Researcher: The target is the replicative DNA helicase of Caballeronia, possibly just one domain of it, and the binder is a nanobody.

Target sequence: MIRYEQDRRTRAEQNLLSALLRKSENIRHCMNVRCDDFSHDQHGMIFASIRSLIDDGEAVNVESVHAHMQTWHRVNVSTYAYLLTLAELRIATCYTGLYAAAMLNGRKS

Starting nanobody: QVQLVETGGGLVQPGGSLRLSCTASGFTFSGRVMTWYRQAPGKQRELVAVIAGTGDITNYTDSVRGRFTISRDNTKNMVYLQMNSLKPEDTAVYYCNVFFQDSWGQGTQVTVSS

Folding the sequences together gives this model.
């Protein structure tokens, strides 16, 4: 289980995923982010499914991301609980670009 | 500090029912995702149910779907697990938890045996 307060990079990744789960059009503020930029494999997998749904013109929410992840990974109710927790984080979606920058900067240190 | 107190466990025959309760304190309960886990002897702790902060979204592990119901009362800071049609494989210590916390209560023992 990934902890929200573990470190600044992990928090930035969680905040970015939360923002996209709630307002997927904000992907335009993080077009330079790739799945392998995430420090946790689970975050990269979530992002890949979000990106795929956006590219296909599909809705992005906890249900659709979980269902999409099931098509190419073995996921369970713990994955669902994590997605739900991310979607309910108290963050401002207007900061999506800042969250992306913060996670990418943590990658370089 | 986060405190979680589980109650309502006991010994029950197969097919029986139990209702578990979890009292939570030390954090803002409303708006936090709450979970029930269980741990059988010799096994790792597993998530069995999850409920959204508002209570409107729930999900379950496949082995309990249709038999267990998670609910919450945000005015009392309580989470519940209604367990129906209990089976011997449901025997475990049950724990509630709030996501992003590594604090565990004592749990409550559920034993399903004839």
């Amino acid at each position: 289980m990934i902890r929200y307060e573990q470190d600044r990079r992990t928090r930035a990744e969680q905040n970015l995923l939360s923002a996209l789960l709630r307002k997927s059009e904000n992907i335009r503020h993080c077009m330079n982010v790739r799945c392998d930029d995430f420090s946790h494999d689970q975050h990269g997998m979530i992002f890949a499914s979000i990106r795929s749904l956006i590219d296909d013109g599909e809705a992005v929410n906890v249900e659709s991301v979980h269902a999409h992840m099931q098509t190419w990974h073995r996921v369970n109710v713990s994955t669902y609980a994590y997605l739900l927790t991310l979607a309910e984080l108290r963050i401002a979606t207007c900061y999506t670009g800042l969250y992306a920058a913060a996670m990418l900067n943590g990658r370089k240190s | 500090q986060v405190q979680l107190v589980e109650t309502g466990g006991g010994l029950v025959q197969p097919g029986g029912s139990l209702r578990l309760s979890c009292t939570a304190s030390g954090f803002t309960f409303s708006g936090r995702v709450m979970t029930w886990y269980r741990q059988a002897p010799g096994k790792q702790r597993e998530l069995v149910a999850v409920i959204a902060g508002t209570g409107d979204i729930t999900n379950y592990t496949d082995s309990v779907r249709g038999r267990f119901t998670i609910s919450r009362d945000n005015t009392k800071n309580m989470v519940y697990l209604q367990m129906n049609s209990l089976k011997p494989e449901d025997t475990a210590v049950y724990y509630c938890n709030v996501f992003f916390q590594d604090s565990w209560g004592q749990g409550t023992q559920v034993t399903v045996s004839s």

What is the site like?

Modeller: It is mostly helical, centred on the target's V77 to E88, with M1 and R3 in a nearby loop. The nanobody meets it through all three CDR loops and framework residue L47. Numbering is sequential along each chain, not by an antibody scheme. Every structure and binding outcome here is a computed prediction, not a measurement.

Researcher: The starting nanobody is our working design. Summarise what G53A+F99Y+F100Y does to binding.

Modeller: Predicted binding is about unaltered, so the working design stays. In CDR2, A53 keeps the backbone hydrogen bond to the target's E88. In CDR3, Y99 holds the target's Y82 and T85 but loses M1, while Y100 exchanges Y4, Y82, T85 and L89 for E5. The original contacts at position 100 may therefore be dispensable.

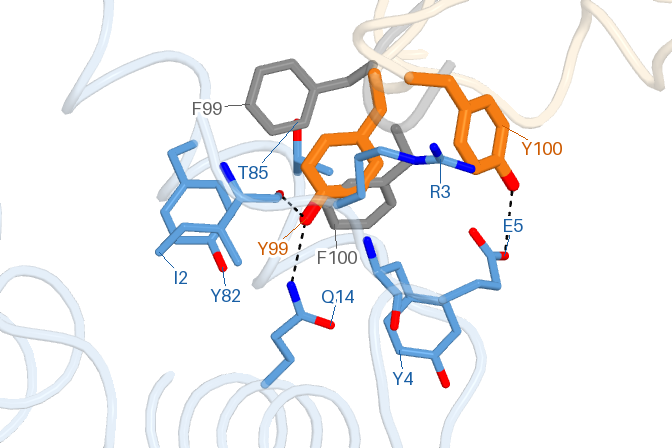
F100Y and F99Y near target R3, Y4, E5, Y82 and T85, with old side chains gray, new ones orange and target residues blue. Here and below, any dashes link polar atoms that lie close in one sampled model; the text counts only contacts that most of the models share.

Researcher: Is V33R good or bad news for binding?

Modeller: Very bad news in the prediction, which gives no reliable complex. The binder's V33, in CDR1, rests against the target's L84 and T85. A long, charged arginine probably cannot fit that close, largely nonpolar contact.

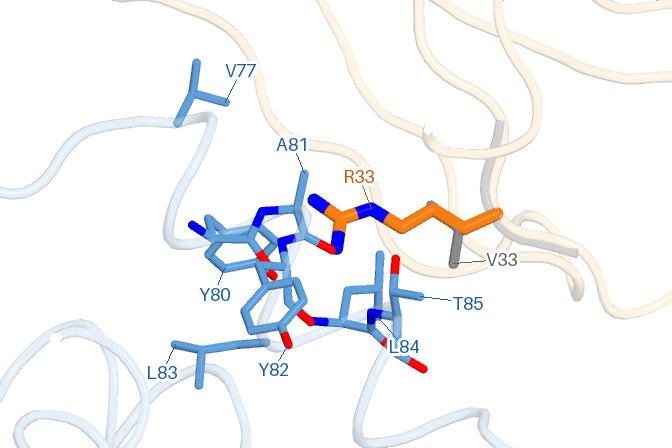
V33R laid onto the earlier design's pose, near target A81, L84 and T85.

Researcher: Is I51Q+N59Y+F99V a better or poorer binder than the working design?

Modeller: Far poorer, as modelled, with no dependable placement. In CDR2, I51 only grazes the target's L84 and N59 lies against V77 and Y80, while F99 covers M1, Y82 and T85. Crowding at 59 or losing the ring at 99 could matter, but the replacements can't be separated.

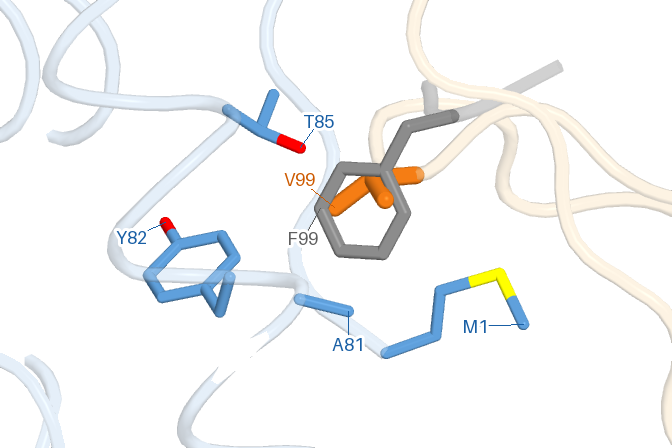
F99V beside target M1, A81, Y82 and T85.

Researcher: What would you anticipate from I51W?

Modeller: A steep predicted decline, leaving the binding mode uncertain. I51's marginal contact with the target doesn't explain that. This position usually points into a nanobody's core, so tryptophan may distort the support for CDR2.

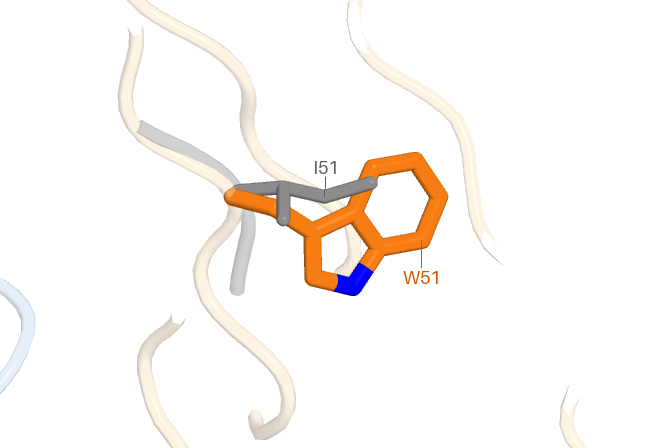
I51W laid onto the earlier design's pose, with no target residue close enough to draw.

Researcher: Report the expected outcome of V33T+V50Y+F99Y.

Modeller: Binding is likely much impaired, and no convincing complex emerges. The binder's V50, in CDR2, sits against the target's Y80 and A81, where tyrosine may be too large. Threonine also brings a hydroxyl to the contact with L84. F99Y was tolerated in other company, which casts suspicion on those two.

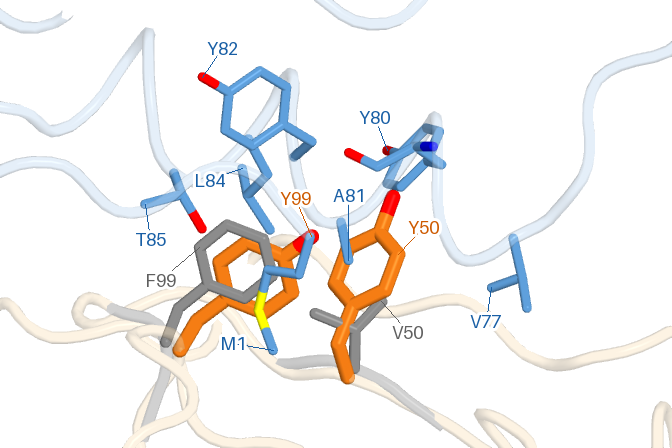
F99Y and V50Y laid onto the earlier design's pose, near target M1, Y80, A81, Y82 and T85.

Researcher: Sum up the consequence of F100G.

Modeller: Computed binding is about the same, and the replacement isn't kept. The binder's ring had touched the target's Y4, Y82, T85 and L89, whereas glycine merely brushes M1 and R3. Neighbouring F99 also loses T85. Apparently a side chain can touch plenty of surface and contribute little overall.

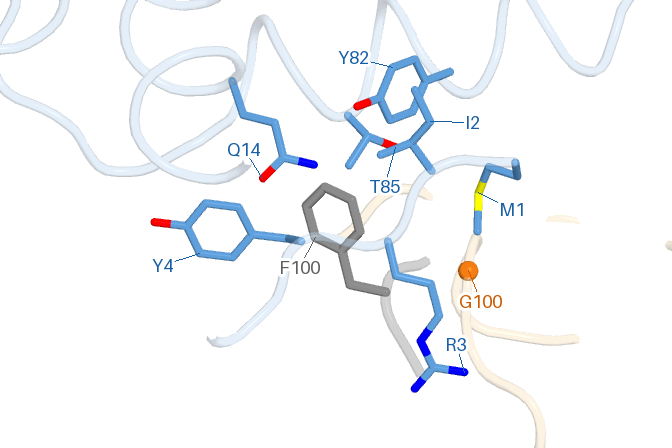
F100G near target M1, R3, Y4, Y82 and T85.

Researcher: What kind of news is G53E+F99L+D102K?

Modeller: Very bad for predicted binding, with no trustworthy pose. In CDR3, D102 forms a salt bridge with the target's R3, and lysine would put like charges together. Glutamate at 53 could likewise repel the target's E88, and F99 loses its ring. Any of these might be responsible.

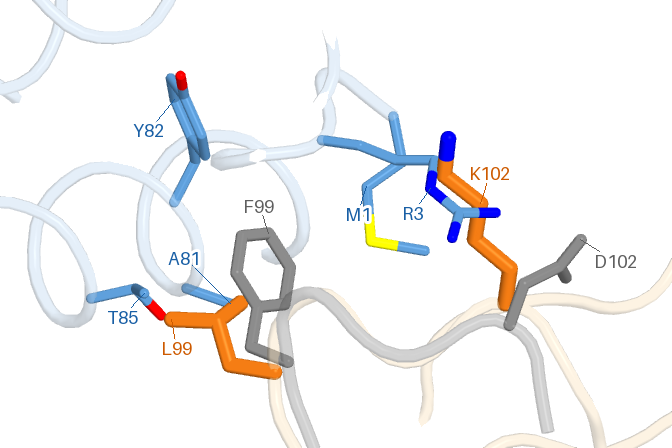
F99L and D102K laid onto the earlier design's pose, near target M1, R3, Y82 and T85.

Researcher: How does A52S compare with the working design?

Modeller: It is a better binder in the prediction and becomes the working design. This CDR2 residue touches the target's L84 both before and after, so the contacts don't explain the gain. Serine stays small while adding a hydroxyl near the target's E88, which may suit a spot between nonpolar and charged surface.

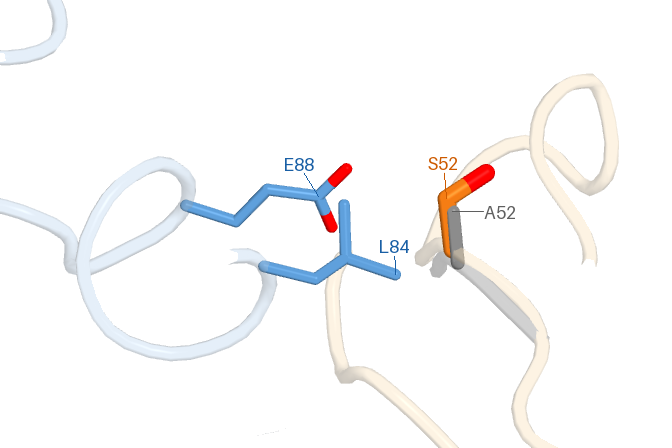
A52S beside target L84 and E88.

Researcher: What do you expect of G31Q+V33I+N59F?

Modeller: A large computed decline, without a credible complex. In CDR1, G31 skims the target's E88 and V33 now meets L84 and E88, while N59 still adjoins V77 and Y80. Every replacement adds bulk, so crowding is plausible, though I can't say where.

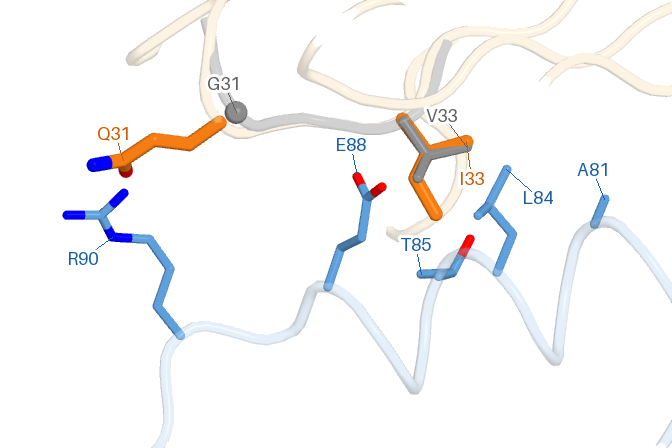
V33I and G31Q laid onto the earlier design's pose, near target L84, T85, E88 and R90.

Researcher: Give the expected outcome of T54L+G55T+I57L.

Modeller: Binding is likely improved, and all three join the working design. CDR2 positions 54 and 55 had no consistent target contact. Now L54 lies along the target's E88 and T55 lightly touches it. L57 keeps L84 and trades Y80 for E63. The binder's S52 also gains a hydrogen bond to E88, although F100 loses L89. A closer fit around E88 may be the benefit, but no replacement earns the credit alone.

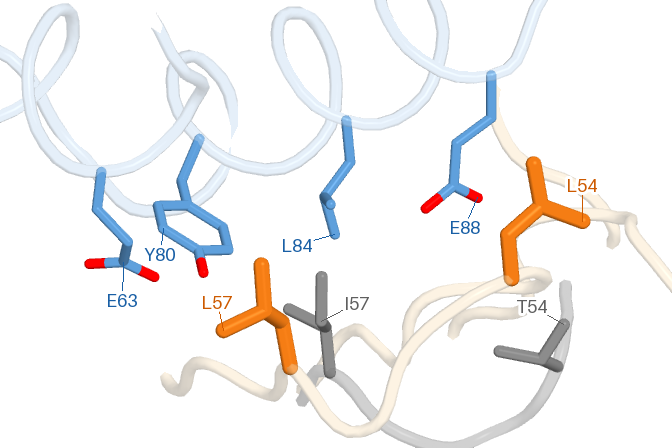
I57L and T54L with target E63, Y80, L84 and E88.

Researcher: Summarise the effect of L54S.

Modeller: Predicted binding is reduced, so leucine stays. S54 hydrogen bonds to the target's E88, but the binder's S52 loses its own bond there, and a new contact between binder L47 and target S78 doesn't compensate. Glutamate has a nonpolar stem as well as a charged tip, and covering it with leucine seems more useful than offering another hydroxyl.

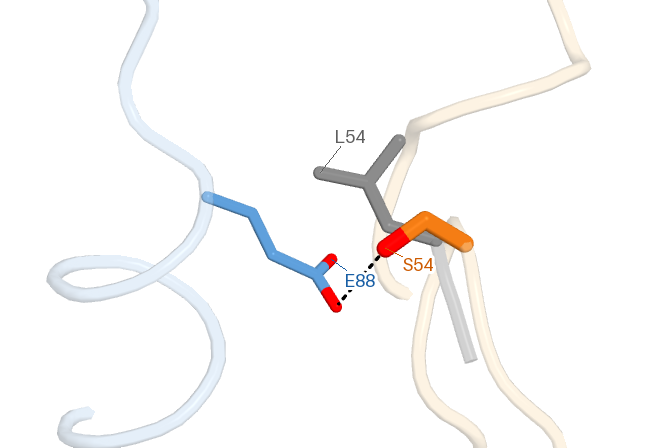
L54S beside target E88.

Researcher: Is G31D+G53S welcome or unwelcome news?

Modeller: Unwelcome, since modelled binding is weaker. D31 gains a salt bridge to the target's R90, and S53 adds a hydrogen bond to E88 while keeping the backbone one. However, the binder's L57 loses both E63 and L84. CDR2 may shift to accommodate the new polar contacts, giving up more than it gains.

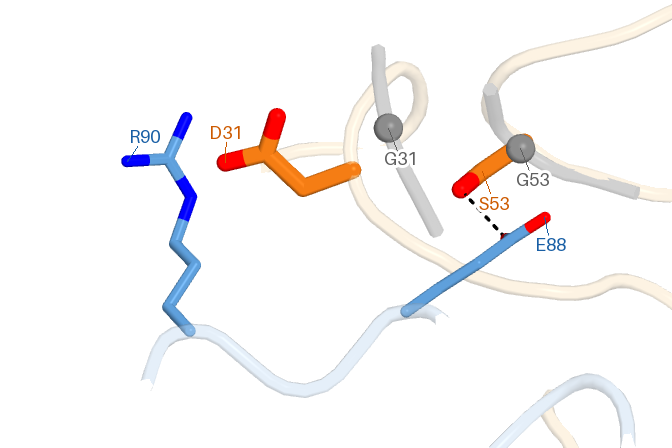
G53S and G31D with target E88 and R90.

Researcher: Is Q101D a stronger or weaker binder than the working design?

Modeller: It is predicted to be about equivalent and isn't carried forward. Neither residue at this CDR3 position makes a lasting target contact. The target's R3 is nearby, but the added negative charge forms no steady pairing with it.

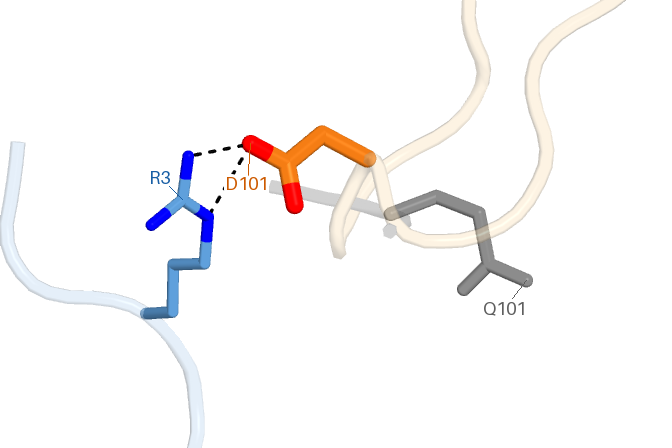
Q101D near target R3.

Researcher: What would you anticipate for V50L+F99H?

Modeller: A sharp drop in predicted binding, with no well-defined pose. The binder's V50 is now nestled against the target's Y80, A81 and L84, and F99 against A81, Y82 and T85. Leucine may overfill the first spot, or histidine may be too polar for the second.

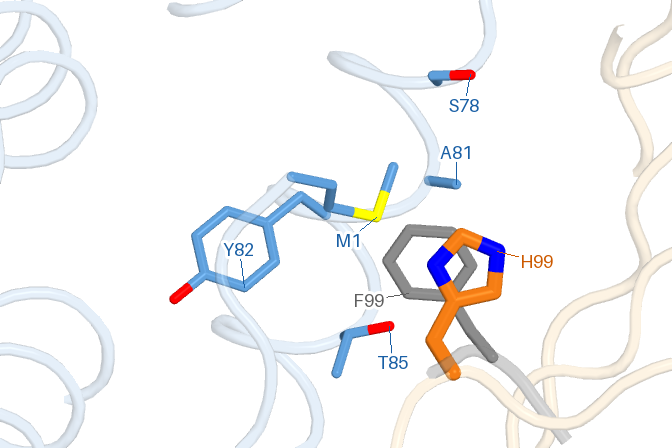
F99H near target M1, S78, A81, Y82 and T85.

Researcher: Report the outlook for V33T+N59H+F99Y.

Modeller: Binding is expected to be severely impaired, and the placement is unreliable. The binder's V33 against the target's L84 becomes more polar, N59 beside V77 and Y80 becomes a ring, and F99 gains a hydroxyl. Both candidates containing V33T fare badly, as do all with a ring at 59, but always alongside other replacements.

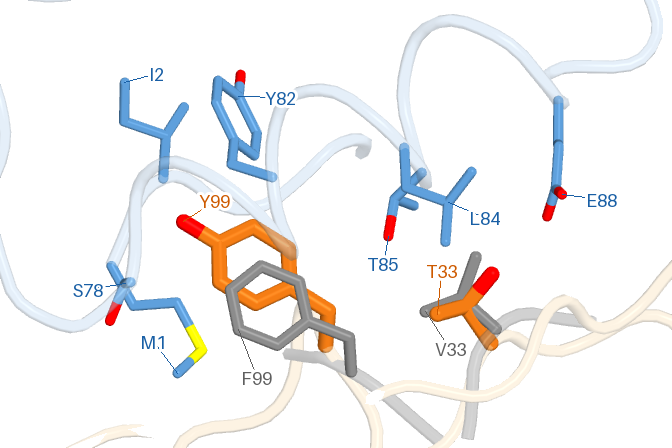
F99Y and V33T near target M1, Y82, L84, T85 and E88.

Researcher: Sum up V33I+L54Y.

Modeller: Computed binding is greatly reduced, although the contacts persist. I33 keeps the target's L84 and adds T85, Y54 still lies against E88, and the binder's L47 gains S78. These contacts don't explain the loss. One or both larger side chains may fit less comfortably.

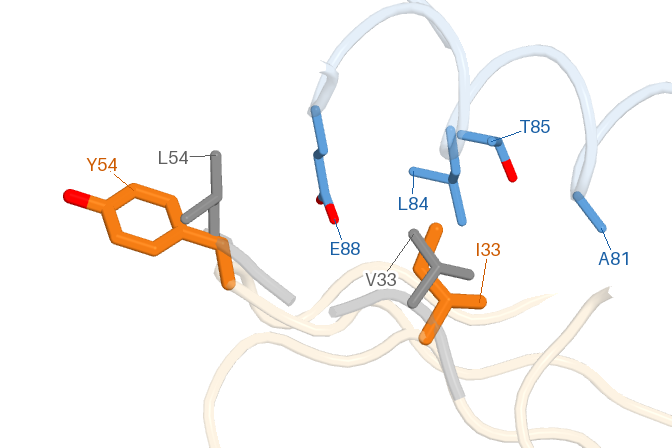
V33I and L54Y with target A81, L84, T85 and E88.

Researcher: Is S52R good or bad news?

Modeller: Very bad in the model, which finds no convincing arrangement. The binder's S52 touches the target's L84 and hydrogen bonds to E88. Arginine could in principle pair with that glutamate, but a position that accepts alanine and serine probably lacks room for it.

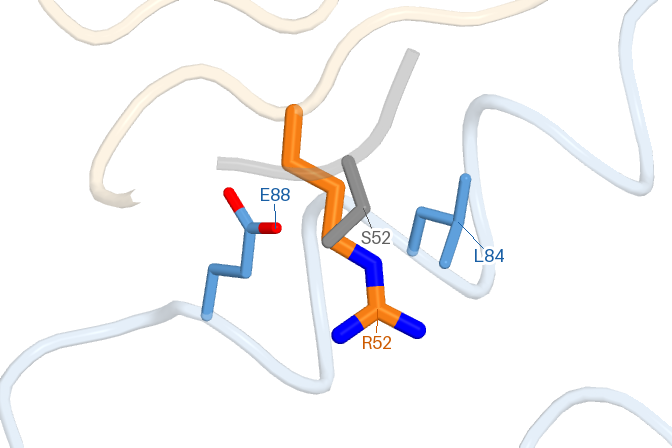
S52R beside target L84 and E88.

Researcher: Is F29I+F100G a better or poorer binder than the working design?

Modeller: Better, as predicted, and both replacements are kept. F100 had leaned on the target's I2, R3 and Y82, whereas G100 makes a backbone hydrogen bond to R3. The binder's L47 also gains S78. Position 29, in CDR1, has no regular target contact either way. F100G alone was neutral in the starting nanobody, so the gain may depend on F29I, the remodelled CDR2, or both.

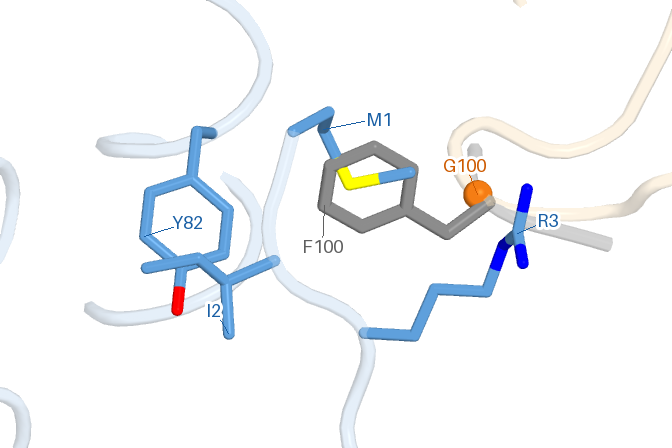
F100G with target M1, I2, R3 and Y82.

Researcher: Which design is best overall?

Modeller: That candidate, carrying F29I+A52S+T54L+G55T+I57L+F100G. Its predicted binding is far better than the starting nanobody's, and its interface is modelled with confidence.

Final sequence: QVQLVETGGGLVQPGGSLRLSCTASGFTISGRVMTWYRQAPGKQRELVAVISGLTDLTNYTDSVRGRFTISRDNTKNMVYLQMNSLKPEDTAVYYCNVFGQDSWGQGTQVTVSS

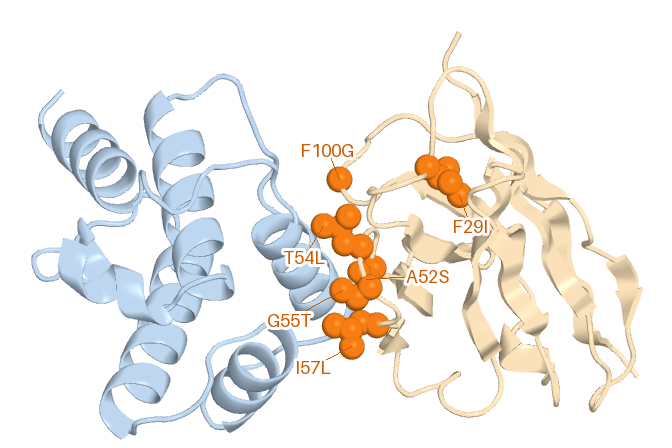
The whole final complex, with the target pale blue, the binder pale orange and side chains that differ from the start as orange spheres.

Researcher: What does this target want from a binder?

Modeller: The predictions favor compact side chains against its helical face: binder V33 on L84, V50 on Y80 and A81, and N59 on V77 and Y80, flanked by L47 on V77 and S78. An aromatic F99 covers M1, A81 and Y82. Much of the evidence for these positions comes from combined replacements.

Around the target's E88, they favor a small hydrogen-bonding S52, the backbone of G53 and a nonpolar L54, with L57 reaching E63 and L84. The target's R3 is met by the acidic D102 and the backbone of G100, a position that needs no large side chain.

They disfavor arginine at 33 or 52, tryptophan at 51 and serine at 54. More tentatively, avoid extra bulk at 33, 50 and 59, like charges facing R3 or E88, and new polar contacts that cost CDR2 its existing fit.